A minibinder against a Mesorhizobium SET domain methyltransferase

A tryptophan, set in a strand among smaller aliphatic and hydroxyl side chains, was the landmark of this site on a SET domain-containing protein-lysine N-methyltransferase from an unclassified Mesorhizobium. A 68-residue minibinder was varied against it, each variant being made from the best design so far, the incumbent. All structures and binding outcomes were computed, and none was measured.

Target sequence: MVDKMFDRSHAVYVKNVPKKGRGLFSNVTFKVGDVIERAPTWGFDDEAAKLLDRTGLLEYYFVRSDSKINSLTGYVVFGFMSIVNHSSNPNALTVWTDEPSGAWASIVAIKDIEVDEEITQRYLNIAAYPKSIKFVDEVQR

Starting binder: SREVIYFQLQQVMREMSLEEAIKYLIEQVEEGDPDAIYLIIDENGNVHKFENAEEALDFLYEMLEEAQ

Predicted structure:
């Protein structure tokens, strides 16, 4: 398996999905538990979120579901996983780690994923989060 | 074909302590499919894969011992 630092364009690819916009697809096989991508992030507070919610970034930023003290309101993830579409039956999930260089997001396979299969995750349900956090639910596009 | 069951300790820990979260996971695995593949993402974000409930439980009991 290619090291993630060196595999930015080889393990996954972006393709336009009719009626859904762009989606992320696999170029290799992934097995349950494989880390598909690990990406750096930029976090922001409630004040910034109020402004960003009025922009197209509302549809692309992430909210952390883990109980880390000092977690910010939202995160822009600088990686392919920002293009991952929602599915009610996903094959991947987001995992967060905190490093001296900042917060990092990983996308991990929770099913075996075949070549050319779309990589999907369950968007966090807005009803399960504090009122100041917004997601776009794209499940049945 | 085989069921895959996953748990993120960080998410469970939103509601309870590490020790309580580990105990909760033990209960969930004991009540779950003994032949499922289990993924346990630990409190540091490391991914652990187990071929059945027994292996997952061994790991969780070791983790509980360390947390106490």
């Amino acid at each position: 398996m290619v090291d993630k630092m060196f595999d930015r364009s080889h393990a996954v690819y972006v393709k336009n999905v009719p009626k859904k916009g762009r989606g992320l697809f696999s170029n290799v096989t992934f097995k349950v538990g494989d880390v598909i991508e690990r990406a750096p992030t930029w976090g922001f507070d409630d004040e910034a979120a109020k402004l960003l919610d009025r922009t197209g970034l509302l549809e692309y930023y992430f909210v952390r579901s883990d109980s880390k003290i000092n977690s910010l309101t939202g995160y822009v993830v600088f990686g392919f996983m920002s293009i991952v579409n929602h599915s009610s039956n996903p094959n991947a999930l987001t995992v967060w780690t905190d490093e001296p260089s900042g917060a990092w997001a990983s996308i991990v396979a929770i099913k075996d994923i075949e070549v050319d299969e779309e990589i999907t995750q369950r968007y966090l349900n807005i009803a399960a989060y504090p009122k100041s956090i917004k997601f776009v639910d794209e499940v049945q596009r | 074909s085989r069921e895959v069951i996953y748990f993120q300790l960080q998410q469970v820990m939103r509601e309870m302590s590490l020790e309580e979260a580990i105990k909760y996971l033990i209960e969930q695995v004991e009540e779950g499919d003994p032949d499922a593949i289990y993924l346990i993402i630990d409190e540091n974000g490391n991914v652990h894969k187990f071929e059945n409930a027994e292996e997952a439980l061994d790991f969780l009991y070791e983790m509980l011992e360390e947390a106490q």

In the starting model, the binder's first strand laid Tyr6 against target Leu93 and Ile110, while Gln8 hydrogen-bonded to the backbone of target Thr94. Binder Val4, Leu39 and Lys49 gathered around target Val32, and binder Ile41 and Val47 met target Val95 and Val108, respectively. From the binder's first helix, Gln10, Gln11 and Arg14 faced a polar target loop containing Ser65, Asp66 and Ser67.

With Arg2Lys, predicted binding came out about equal to that of the starting design, which remained the incumbent. The substitution preserved a positive charge in the binder's opening loop, where neither side chain made steady contact with the target.

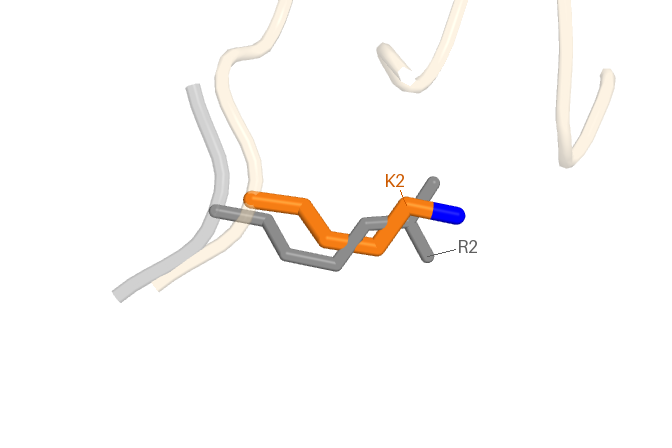
Arg2Lys, with the old side chain gray and the new one orange; target residues, blue in close-ups, are too distant to be drawn here. The close-ups each come from a single predicted structure, whose polar contacts are dashed; a bond that most other predictions lack is treated as absent in the text.

With Gln10Trp installed, the design was predicted to be an inferior binder and was set aside. Gln10 had shared a backbone hydrogen bond with target Ser67, but the variant could not be placed reliably. The bulky indole may have been hard to accommodate beside the polar loop.

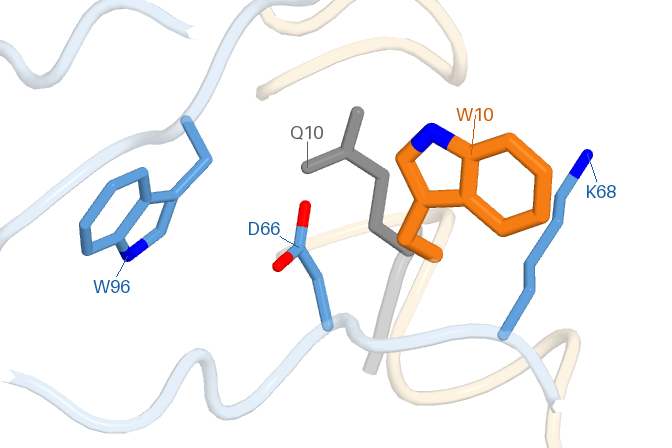
Gln10Trp with target Asp66, Lys68 and Trp96.

The variant combining Val4Ile and Val47Ala behaved in the model as a severely compromised binder and was dropped. The loop valine had rested on target Val32 and the third-strand valine on target Val108. No dependable arrangement emerged after one was enlarged and the other trimmed, and their effects could not be separated.

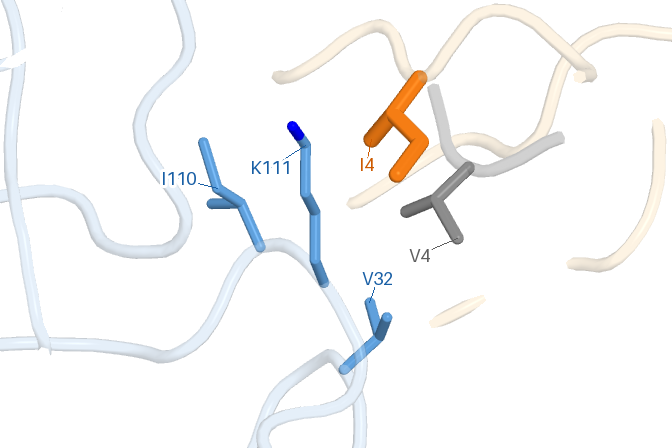
Val4Ile with target Val32, Ile110 and Lys111.

Taken alone, Arg14Asn was expected to bind more tightly than the incumbent, and replaced it. Arginine had leaned against target Asp66 and Ser67. In a shifted pose, asparagine hydrogen-bonded to the backbone of target Ser65 and Lys68 and lay against Ser67 and Lys68. A short amide, able to donate and accept hydrogen bonds, plausibly suited the loop's exposed main chain.

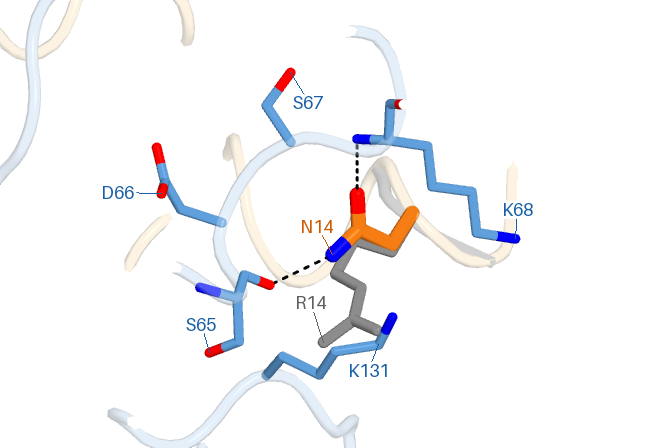
Arg14Asn, the old binder laid onto the new pose, with target Ser65, Asp66, Ser67 and Lys68.

After Val4Ala and Asn44Tyr, the binder was predicted to bind tighter, and both were carried forward. As the pose shifted, position 4 exchanged its contact with target Val32 for a backbone hydrogen bond to target Ile110. Binder Arg2 gained a backbone bond to target Asp112 and binder Glu3 settled against target Lys111, although binder Asn14 lost its bond to the target's Lys68 backbone. Tyr44, in a loop, only grazed target Trp96 and Thr97, much as asparagine had grazed Thr97. The contacts suggested that alanine let the main chains approach, but neither substitution was tested alone.

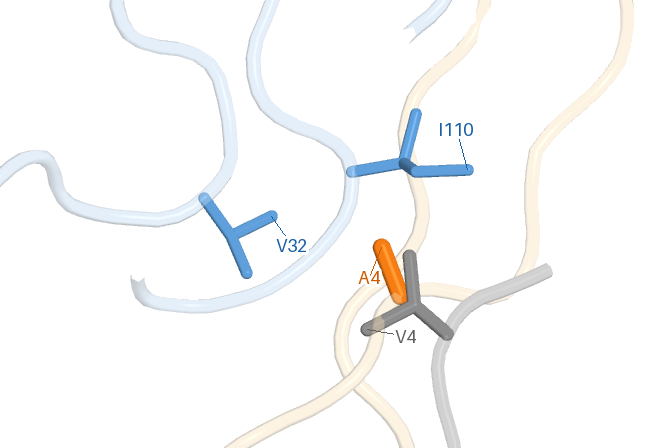
Val4Ala with target Val32 and Ile110.

With Gln10Glu, computed binding came out weaker than for the incumbent. Glutamine had by now been resting against target Asp66, whereas glutamate only brushed Asp66 and Ser67, and the bond from binder Arg2 to target Asp112 disappeared. Repulsion between the carboxylates was one possible cause.

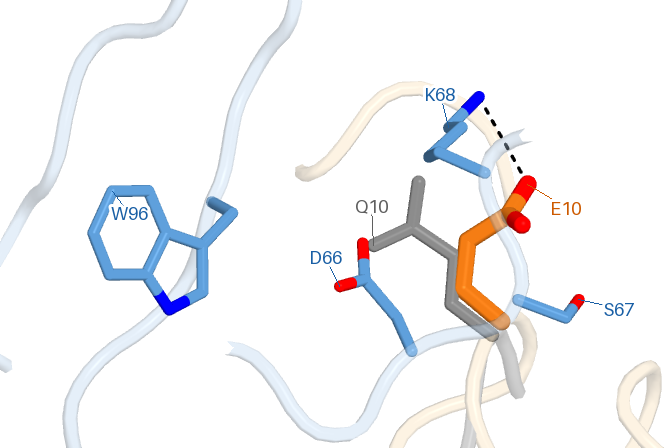
Gln10Glu with target Asp66, Ser67, Lys68 and Trp96.

With Gln10Arg and Leu39Ser installed, the prediction was for a far inferior binder with no trustworthy placement. Gln10 had contacted target Asp66, and Leu39, on the second strand, had covered target Val32, Gly33 and Ile110. A small polar serine would cover that nonpolar patch poorly, though the arginine may also have contributed.

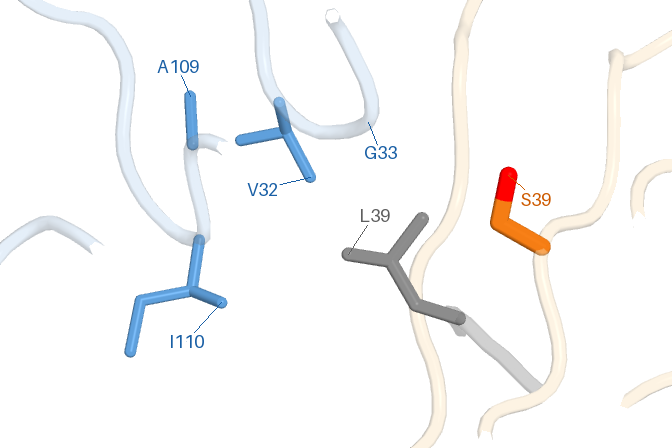
Leu39Ser with target Val32, Gly33, Ala109 and Ile110.

Variant Gln11Asp behaved computationally as an improved binder and became the incumbent. Glutamine had been only skimming target Ser65 and Asp66. Aspartate hydrogen-bonded to Ser65, and binder Gln10 gained a bond to the backbone of target Trp96. These gains apparently outweighed the cost of placing a negative charge near target Asp66.

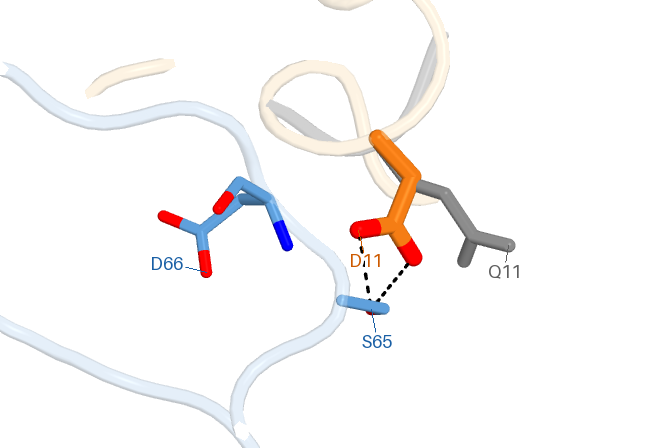
Gln11Asp with target Ser65 and Asp66.

On its own, Met63Leu was expected to bind about as tightly as the incumbent, and was not adopted. Neither residue engaged the target steadily from the third helix. Elsewhere, salt bridges joined binder Glu3 and Glu15 to target Lys111 and Lys68, while binder Asn14 lost its bonds to target Ser67, with no evident net benefit.

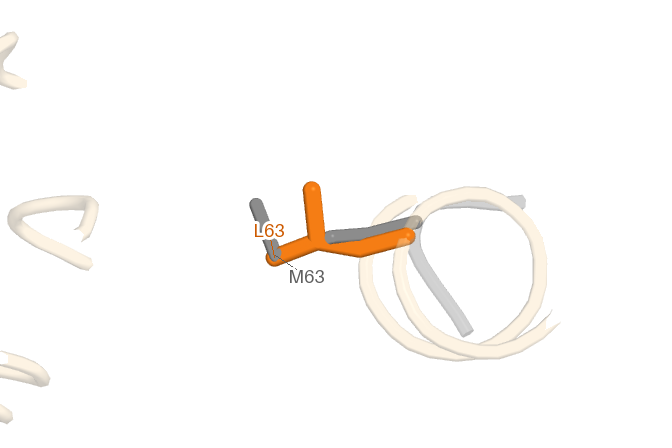
Met63Leu, with no target residue close enough to be drawn.

After the reversion Asn14Arg, the modelled binder held more loosely, so asparagine stayed. It had been hydrogen-bonding to the backbone of target Ser65 and Ser67 and to the Ser67 hydroxyl. Arginine merely lay along the loop, and binder Asp11 lost its bond to Ser65. Well-placed hydrogen bonds seemed to matter more here than a charge opposite to that of target Asp66.

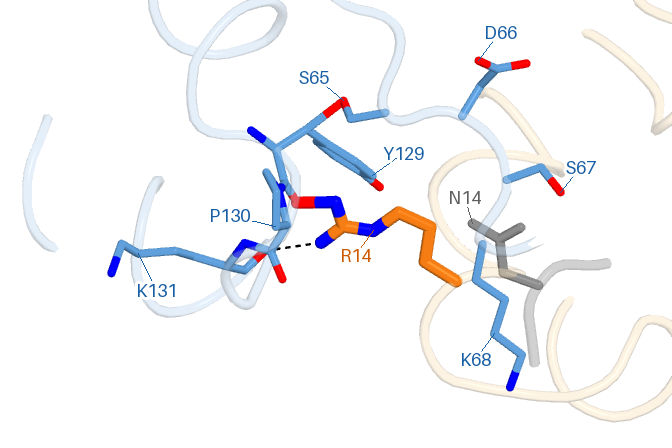
Asn14Arg with target residues including Ser65, Asp66, Ser67 and Lys68.

With Leu39Ala, predicted binding came out far weaker than for the incumbent, and the binder's position became uncertain. This substitution isolated the leucine that covered target Val32, Gly33 and Ile110. Since alanine is also nonpolar, the patch appeared to need bulk and reach as well as hydrophobicity.

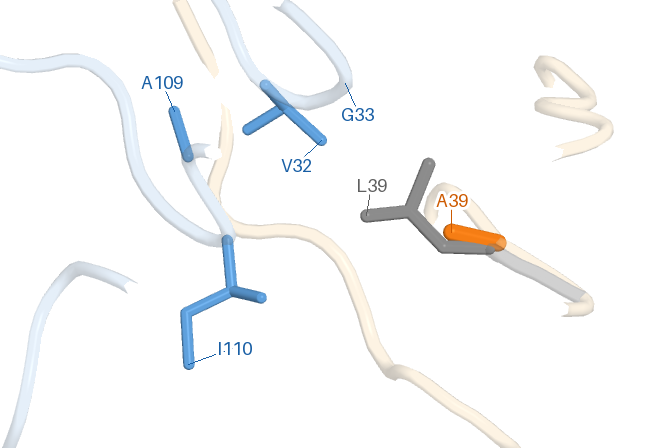
Leu39Ala, laid onto the earlier design's pose, with target Val32, Gly33, Ala109 and Ile110.

With Gln10Asn installed, the design was computed to be an equivalent binder, and glutamine was retained. In a shifted pose, the shorter amide kept contact with target Asp66 and added Ile69, but lacked the bond to the target's Trp96 backbone. Binder Asn14 also lost its bond to the target's Ser67 hydroxyl. Either neutral amide seemed acceptable where tryptophan and glutamate had not been.

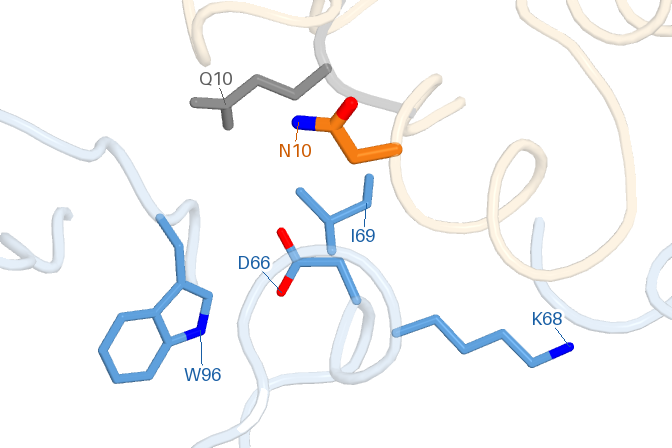
Gln10Asn with target Asp66, Lys68, Ile69 and Trp96.

Variant Tyr6Leu behaved in the prediction as a greatly compromised binder. Tyrosine had spanned target Leu93 and Ile110, whereas leucine reached only Leu93. Binder Gln8, Gln10 and Asn14 also lost their respective bonds to the backbone of target Thr94, Trp96 and Ser67, suggesting that the broad ring helped seat the neighbouring interface.

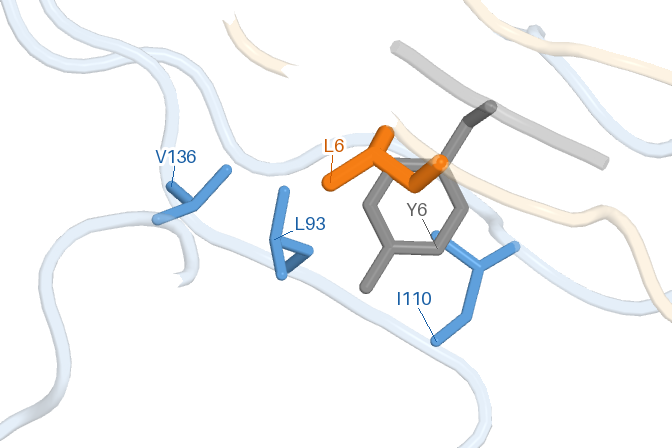
Tyr6Leu with target Leu93, Ile110 and Val136.

Taken together, Ile37Trp and Leu39Asp were expected to bind far less tightly than the incumbent, and gave no credible complex. Ile37, in a loop, had made only glancing contact with target Val32, while Leu39 had covered target Val32, Gly33 and Ile110. Burying a carboxylate there would probably be costly, although the tryptophan's share remained unknown.

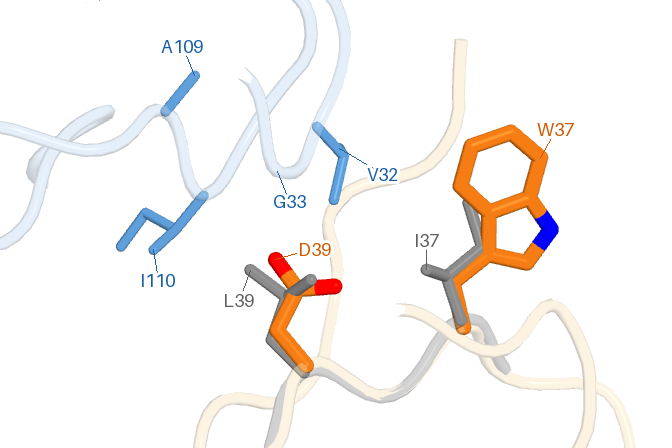
Leu39Asp and Ile37Trp, laid onto the earlier design's pose, with target Val32, Gly33, Ala109 and Ile110.

After Asp58Glu, the binder was predicted to bind as before, and the incumbent stood. Neither acid had lasting target contact from the third helix. Binder Asn14 traded its bonds to target Ser67 for contact with Lys68, which also paired with binder Glu15, changes not readily explained by so remote a substitution.

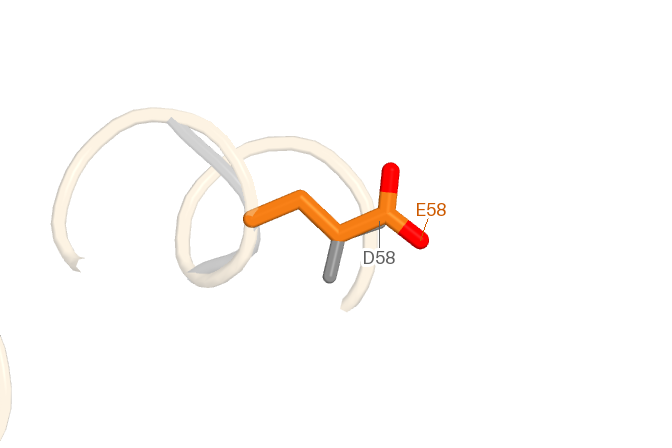
Asp58Glu, the old binder laid onto the new pose, with no target residue near enough to be drawn.

With Ala4Ile, modelled binding came out far weaker than for the incumbent. Isoleucine pressed against target Val32 and Lys111 in a shifted pose, and the backbone bond to target Ile110 was gone. So were the bond from binder Arg2 to target Asp112 and the contact of binder Glu3 with target Lys111. The branched side chain probably held the main chains apart.

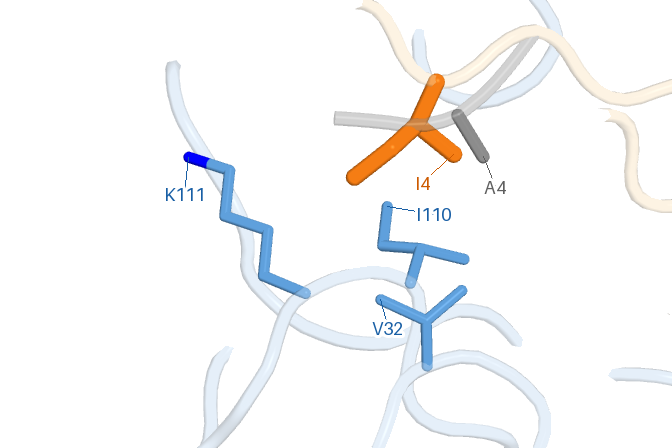
Ala4Ile, the old binder laid onto the new pose, with target Val32, Ile110 and Lys111.

With Ser1Lys and Tyr6Glu installed, the design was predicted to be an inferior binder. The terminal serine had scarcely reached target Asp112, whereas lysine lay against it and formed a salt bridge with target Glu117. Glu6 kept contact with target Leu93 and paired with target Arg122, but gave up Ile110, and binder Gln10 lost its bond to target Trp96. The new ion pairs may have compensated only partly for the missing ring.

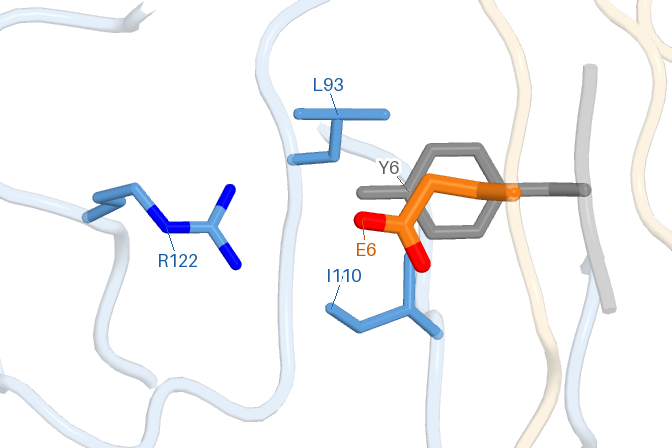
Tyr6Glu with target Leu93, Ile110 and Arg122.

By itself, Lys49Tyr was expected to bind about as tightly as the incumbent, and was not kept. Both third-strand residues rested on target Val32, but only lysine hydrogen-bonded to its backbone. Binder Gln10 lost its bond to target Trp96, and binder Asn14 switched its bonding from target Ser67 to Lys68. Covering Val32 may have been sufficient at this position.

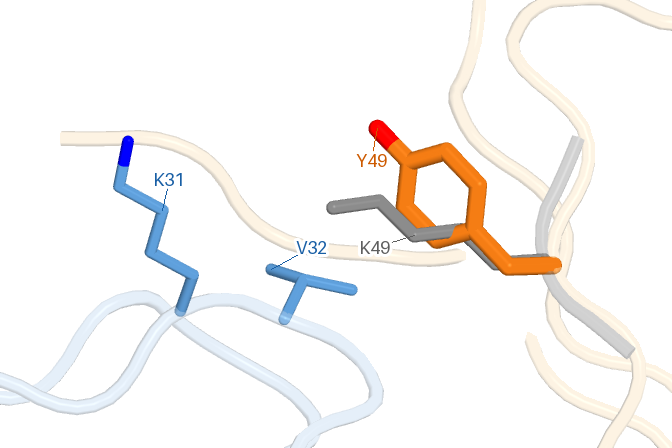
Lys49Tyr with target Lys31 and Val32.

After Ala21Tyr, the binder was computed to bind more loosely, and alanine stayed. Neither second-helix residue made steady target contact, yet binder Asn14 lost its contact with target Asp66 and its bonds to the backbone of Ser65 and Ser67. Direct contacts did not explain the result, though the larger ring may have disturbed the first helix.

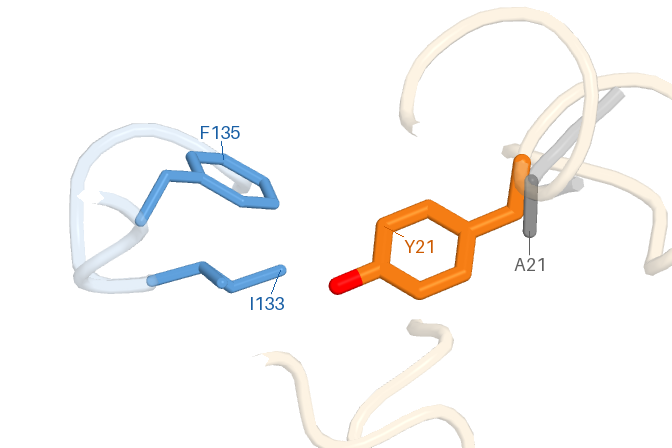
Ala21Tyr, the old binder laid onto the new pose, with target Ile133 and Phe135.

The best design therefore carried Val4Ala, Gln11Asp, Arg14Asn and Asn44Tyr. It was predicted to bind far better than the starting design, through a confidently modelled interface.

Final binder: SREAIYFQLQDVMNEMSLEEAIKYLIEQVEEGDPDAIYLIIDEYGNVHKFENAEEALDFLYEMLEEAQ

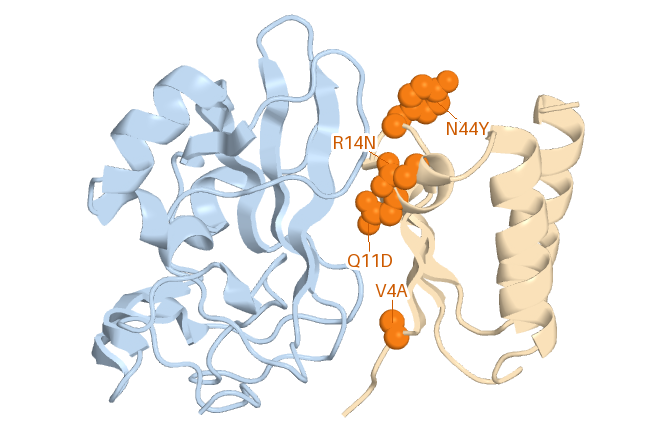
The final complex, with the target pale blue, the binder pale orange and the side chains that differ from the start as orange spheres.

The predictions favored a binder that covered the target's nonpolar surface with substantial side chains: leucine at position 39 over target Val32, Gly33 and Ile110, and tyrosine at position 6 across target Leu93 and Ile110. Every variant that replaced either fared worse. Binder Gln8, Ile41 and Val47 completed this face, though none was varied alone. At position 4 the preference was for a small residue, apparently so that the binder's backbone could pair with target Ile110 and Asp112.

Against the target's polar loop, the predictions favored compact hydrogen-bonding groups, with asparagine at binder position 14, aspartate at 11 and a neutral amide at 10. Position 49 accepted lysine or tyrosine, and conservative substitutions away from the interface brought no gain. The models argued against isoleucine at 4, tryptophan or glutamate at 10, arginine at 14, a bulky ring at 21, and any sacrifice of nonpolar coverage at 6 or 39.